Client: The site on the Eubacteriales cell division protein ZapA combines greasy helical surfaces, a strand with backbone groups to satisfy, and scattered charges. How does a 93-residue minibinder meet all those demands?

The target is: MPGEVNRVVVDIFGVQYNLKGEEPVEHLEELASMVDRKMREINSRNPRLNMSQAAVLAALNIADDYLKLKESVNLGKEPHRESGGE

The starting design is: SFKIEIDFESNGGDGSKEDKKAVTKAVNEAQELIEKALETDDPKSVKKTLKEIFEIFQKAAETVKDNPALADQASVILPLIILIFFRRAAKKQ

Co-folded model of the target and the binder:
């Protein structure tokens, strides 16, 4: 629906946000949960990191995952595919 | 045309109105930049844009460093923005 704005309160790593946007509420909640999990994983590996450091690393990891996926699709046009024989 | 707004007024915090505006501006600029970069479907352009976004948030964080709660809120929203826009681009709407 054009112009529809959804509102949701999400909790990411103990911080609450009031978000507004056209994204469905369920999707915003799912995305917040994914960021929360990523930050918790980083914190468990590096408990000395503060929230800002964990958030930056989470952002870098998320971006890197998606950029690698896009590069893999492009390289899939070129590279050898080594079959796992039977 | 897709945008997410964060209502820092409802989140509270000790930040001044100017500090909240600085963070809001960084969020808006980042969304405009990443949306444009993803339209090109060029990973090199996206990587360059990510560097610009990180610099924008670094400058915003320096501006609001005396407001720890606001700085924390700004830091956590960055991965959310990145995730949202990249997932939308992956769907190829």
């Amino acid at each position: 629906m054009p112009g529809e704005v959804n509102r949701v309160v999400v909790d990411i790593f103990g911080v609450q946000y009031n978000l507004k946007g056209e994204e469905p509420v369920e999707h915003l909640e799912e995305l917040a949960s994914m960021v929360d999990r990523k930050m918790r994983e980083i914190n468990s590996r590096n408990p000395r990191l503060n929230m800002s450091q964990a958030a930056v690393l989470a952002a870098l990891n998320i971006a890197d995952d998606y950029l690698k996926l896009k590069e893999s699709v492009n390289l899939g046009k070129e590279p050898h595919r080594e079959s796992g024989g039977e | 045309s897709f945008k997410i707004e964060i209502d820092f007024e409802s989140n509270g915090g000790d930040g001044s109105k100017e500090d909240k505006k600085a963070v809001t501006k960084a969020v808006n600029e980042a969304q405009e930049l990443i949306e444009k970069a993803l339209e090109t479907d060029d990973p090199k352009s996206v990587k360059k844009t990510l560097k610009e976004i990180f610099e924008i948030f670094q400058k915003a964080a320096e501006t609001v460093k005396d407001n720890p709660a606001l700085a924390d809120q700004a830091s956590v929203i960055l991965p959310l923005i990145i995730l949202i826009f990249f997932r939308r681009a992956a769907k190829k709407q």

Consultant: It begins with its second and third helices against the target's hydrophobic surface, while its first strand and the following loop pair with the backbone of target N18 and K20. Every structure and binding outcome here is a computed prediction, not a measurement.

Client: How is binding affected by L83Y in the binder?

Consultant: Negatively, by prediction, so the starting sequence remains the working design. In the third helix, leucine sits among target L31, M34, I62 and Y66. Tyrosine loses Y66, and its larger, polar-tipped ring probably suits this greasy patch less well.

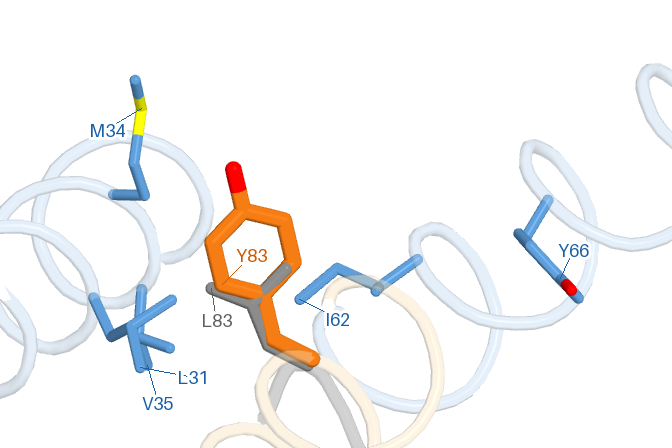
L83Y, with the old side chain gray, the new one orange, and target L31, M34, V35, I62 and Y66 blue. The close-ups each come from a single predicted structure, whose polar contacts are dashed; a bond that most other predictions lack is treated as absent in the text.

Client: Does N11Q with P79A loosen the binder's hold?

Consultant: No, the predicted hold becomes firmer, and both swaps enter the working design. Loop residue 11 gives up its hydrogen bonds to target N18. In the third helix, proline touches target V35, A55, A58 and A59, whereas alanine keeps just A59 in this model. Binder D72 gains a hydrogen bond to target S52. Alanine may allow a more regular helix, but neither swap is tested alone.

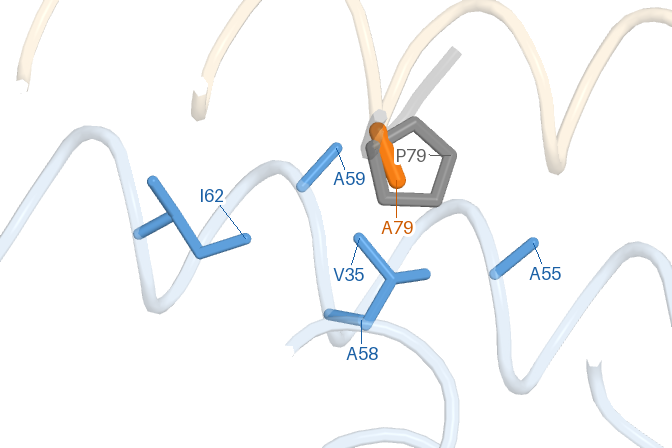
P79A beside target V35, A55, A58, A59 and I62.

Client: Do K3F and I84L reduce affinity?

Consultant: No, predicted affinity increases, and both are kept. Loop residue 3 goes from skimming the target to a backbone hydrogen bond with its E23, and binder I4 settles against target L28. In the third helix, residue 84 touches target E23 and L31 before and after. The N-terminal segment may be better seated, though either swap could be responsible.

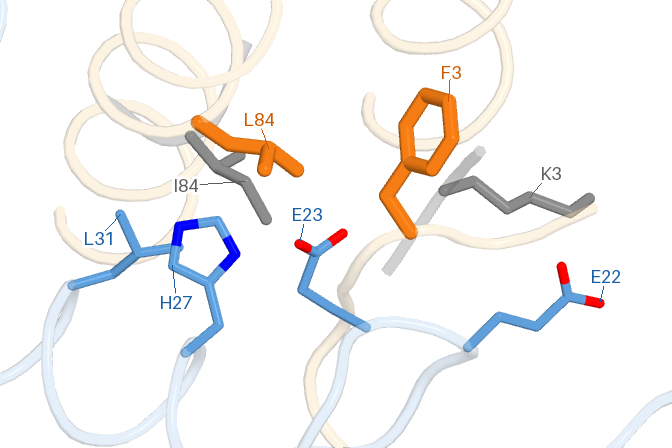
K3F and I84L with target E22, E23, H27 and L31.

Client: Does P43L leave the target bound more firmly than the working design does?

Consultant: Yes, more firmly in the model, so it is carried forward. This second-helix position trades contact with target N74 for K70 and E71, and the backbone of binder D41 gains a hydrogen bond to that lysine. Leucine plausibly rests along the carbon stems of those charged side chains.

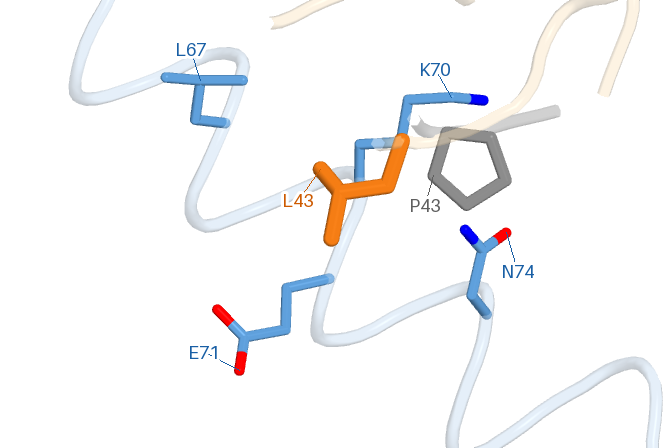
P43L near target L67, K70, E71 and N74.

Client: Would I4L disrupt binding?

Consultant: Yes, binding is predicted to weaken, and isoleucine stays. From the first strand it leans on target L28, which leucine only grazes. Isoleucine branches close to the backbone, a shape that favors strands and may position its tip better here.

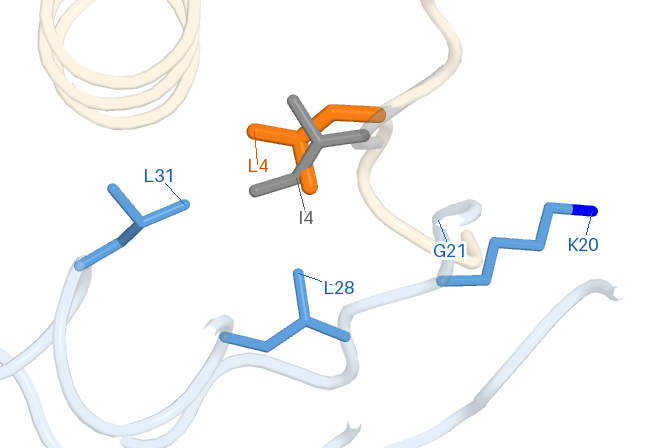
I4L with target K20, G21, L28 and L31.

Client: What do F2M and K47L do to binding?

Consultant: They are predicted to weaken it, so neither is kept. Loop residue 2 still hydrogen-bonds through its backbone to target E22, and residue 47 in the second helix still meets target L67. Elsewhere, binder F54 and F85 lose target A63 and Y66, respectively. Those losses may matter, but cannot be assigned to either swap.

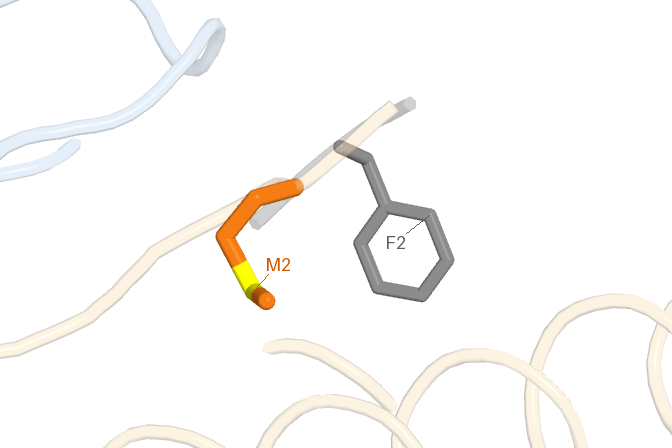
F2M, with the old binder overlaid on the new pose and no target residue near enough to draw.

Client: Is the hold reduced by I4Y with F85M?

Consultant: Yes, the predicted hold is greatly reduced, and the mutant is dropped. Strand residue 4 leaves target L28 for G21, while residue 85 in the third helix loses target Y66 and finds no stable partner. Either an oversized strand residue or the missing aromatic contact could be costly.

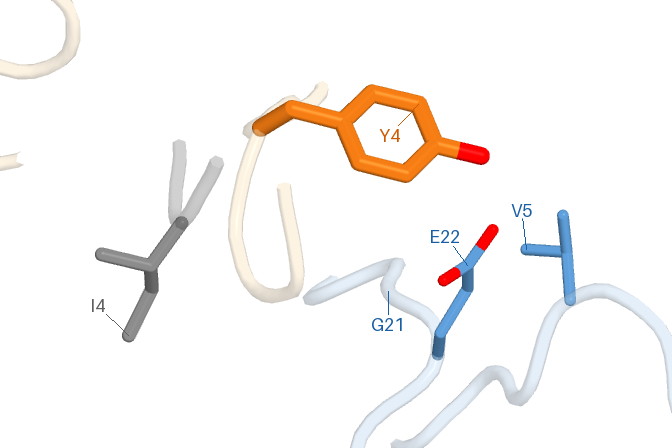
I4Y near target V5, G21 and E22, with the old binder overlaid on the new pose.

Client: Does E5T lower affinity?

Consultant: No, computed affinity seems about steady, and the working design retains E5. Threonine loses the salt bridge to target K20 but still lies against it and keeps the backbone hydrogen bond. That suggests strand pairing matters more here than charge.

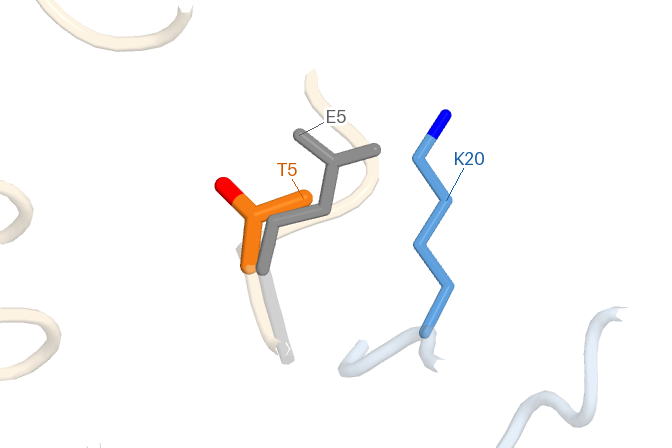
E5T beside target K20.

Client: Is the target held more firmly with S1N and A71S?

Consultant: No, less firmly by prediction, so both are set aside. The binder's first residue loses its faint touch on target E22. Residue 71, in the third helix, keeps its backbone hydrogen bond to target S52, while binder F86 loses target D65. These small shifts offer no clear explanation.

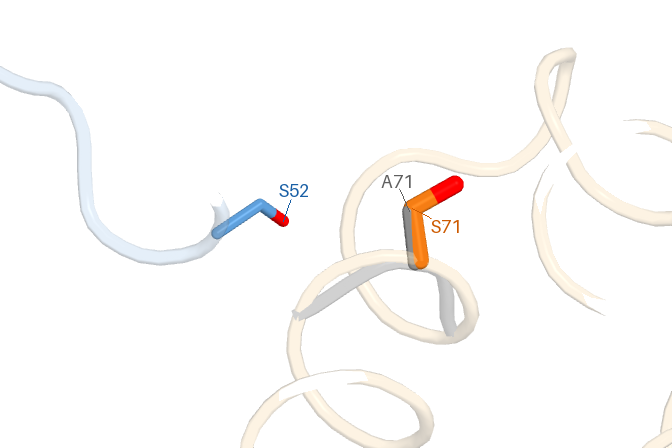
A71S beside target S52.

Client: Would L80F interfere with binding?

Consultant: Yes, modelled binding suffers, and leucine stays. From the third helix it nestles among target I12, L19, L31 and V35. Phenylalanine exchanges I12 for A32, and binder F3, I4 and D7 lose links to target E22, L28 and R7. The bulkier ring may displace the binder's N-terminal segment.

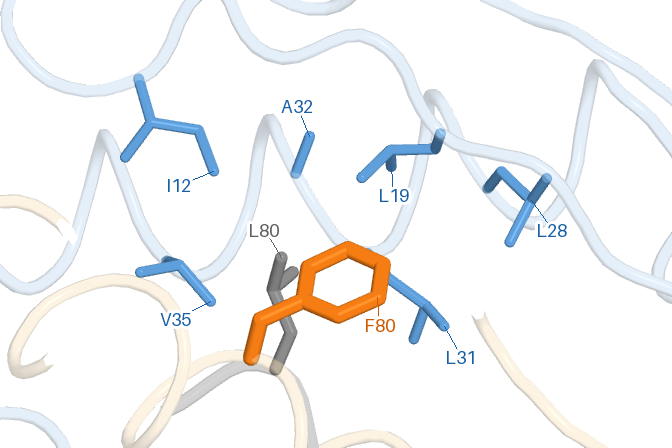
L80F among target I12, L19, L28, L31, A32 and V35.

Client: How does Q11A affect binding?

Consultant: Negatively in the prediction, so glutamine remains. Both loop residues merely brush target N18. The salt bridge from binder E5 to target K20 disappears, but E5T loses that without evident cost, so the contacts leave this result unexplained.

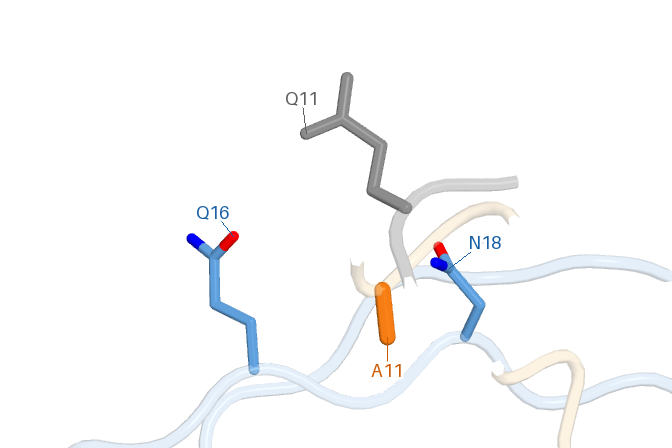
Q11A near target Q16 and N18.

Client: Do I4V and F86Y weaken the hold?

Consultant: No, the predicted hold is about the same, and the working design is unchanged. Valine keeps target L28 and adds L19, consistent with the strand favoring a hydrophobic residue branched like isoleucine. In the third helix, tyrosine keeps target Y66 and L69 but loses D65. Both swaps look tolerable, although opposing effects could cancel.

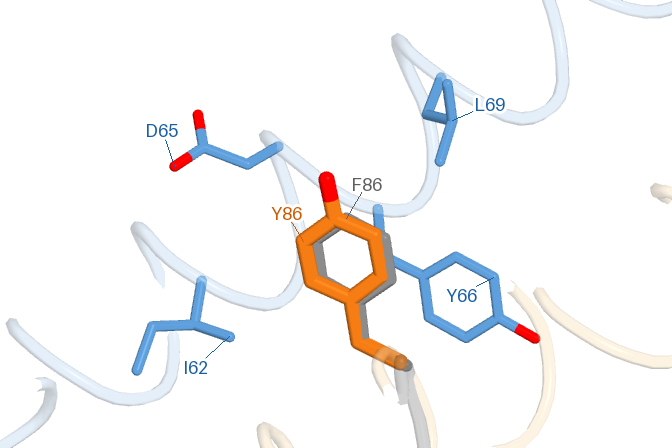
F86Y with target I62, D65, Y66 and L69.

Client: Does affinity fall with F3K and S75A?

Consultant: Yes, predicted affinity falls sharply, and neither is adopted. Loop residue 3 keeps its backbone bond to target E22, and residue 75 in the third helix still touches target S52. Farther away, binder S10 and D41 lose hydrogen bonds to target N18 and K70. The contacts at the swapped positions do not explain so large a drop.

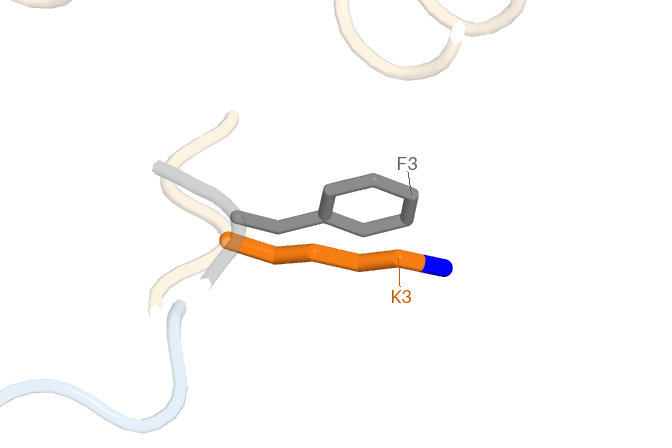
F3K, with no target residue close enough to draw.

Client: Do I4D and A79V give a firmer grip than the working design has?

Consultant: No, the expected grip is far weaker, so both are discarded. Aspartate leaves target L28 for K20 and G21, placing a charge where the strand had a hydrophobic contact. Valine adds target A55 and A58 to the V35 and A59 that alanine now touches, recreating proline's footprint. Crowding there is possible, but the aspartate could account for the loss alone.

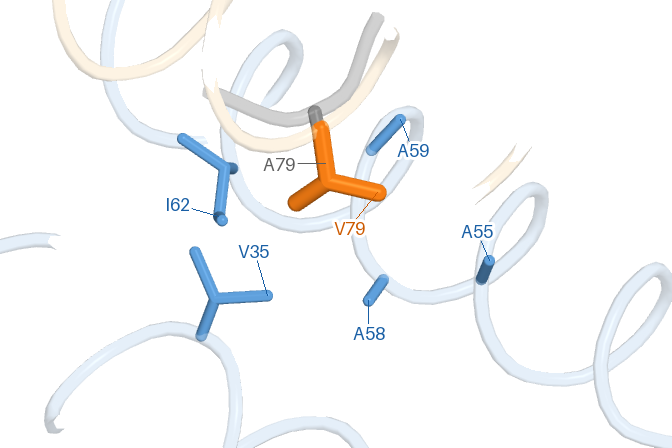
A79V beside target V35, A55, A58, A59 and I62.

Client: Would V46M with I82W disrupt binding?

Consultant: Yes, predicted binding is badly disrupted, and the mutant is rejected. In the second helix, residue 46 keeps target Y66 but trades K70 for L67. In the third, residue 82 moves from target I62 and A63 to A59, L60 and A63, while binder F54 loses target A59 and A63. Tryptophan may intrude on that phenylalanine's space, though its effect is not isolated.

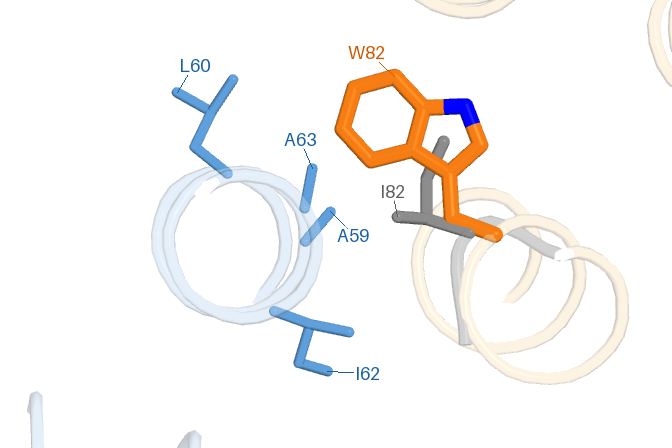
I82W against target A59, L60, I62 and A63.

Client: How is binding affected by S1Q?

Consultant: Negatively, as computed, so serine stays. Like asparagine, glutamine loses the light touch on target E22. Binder D41 also loses its backbone bond to target K70, and binder F86 parts from target D65. Why a terminal swap has these effects is unclear.

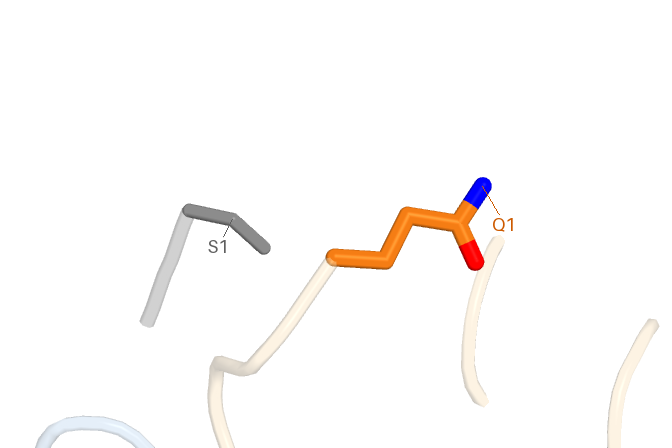
S1Q, with the old binder overlaid on the new pose and no target residue within drawing distance.

Client: Which design comes out best overall?

Consultant: The one carrying K3F, N11Q, P43L, P79A and I84L. It is predicted to bind far better than the start, and its interface is modelled with confidence.

Its sequence is: SFFIEIDFESQGGDGSKEDKKAVTKAVNEAQELIEKALETDDLKSVKKTLKEIFEIFQKAAETVKDNPALADQASVILALIILLFFRRAAKKQ

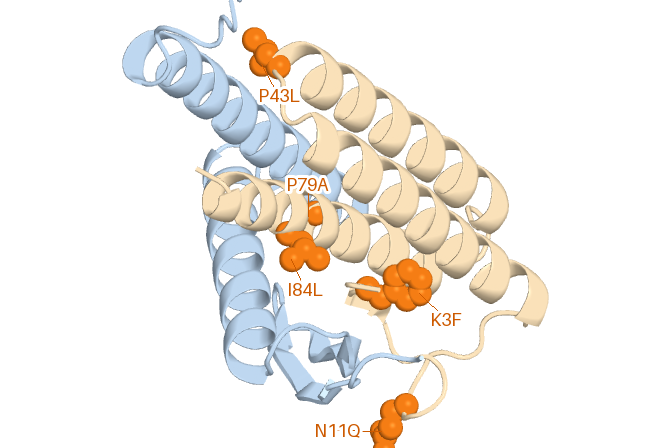
The whole final complex, with the target pale blue, the binder pale orange, and side chains that differ from the start as orange spheres.

Client: So what does this target want from a binder?

Consultant: The predictions favor a helical face of modestly sized aliphatic residues: binder A79, L80, I82, L83 and L84 over the target surface around L31, V35, A59 and I62. Aromatics fit at binder 85 and 86, beside target Y66. Leucine at binder 43, against target K70 and E71, is the only gain traced to a single swap.

Along the strand, they favor backbone pairing with target N18, K20 and E22, with isoleucine or perhaps valine at binder 4 reaching target L28. The charge at binder 5 looks dispensable. Binder D41, R87 and R88 form salt bridges with target K70, E30 and E23, though no mutant tests them.

The predictions argue against large rings at binder 80 and 83 and against leucine at 4. Paired swaps also cast doubt on tryptophan at 82 and on tyrosine or aspartate at 4. Binder S1, Q11 and probably F3 are worth keeping, even though their side chains do little visible work at the interface.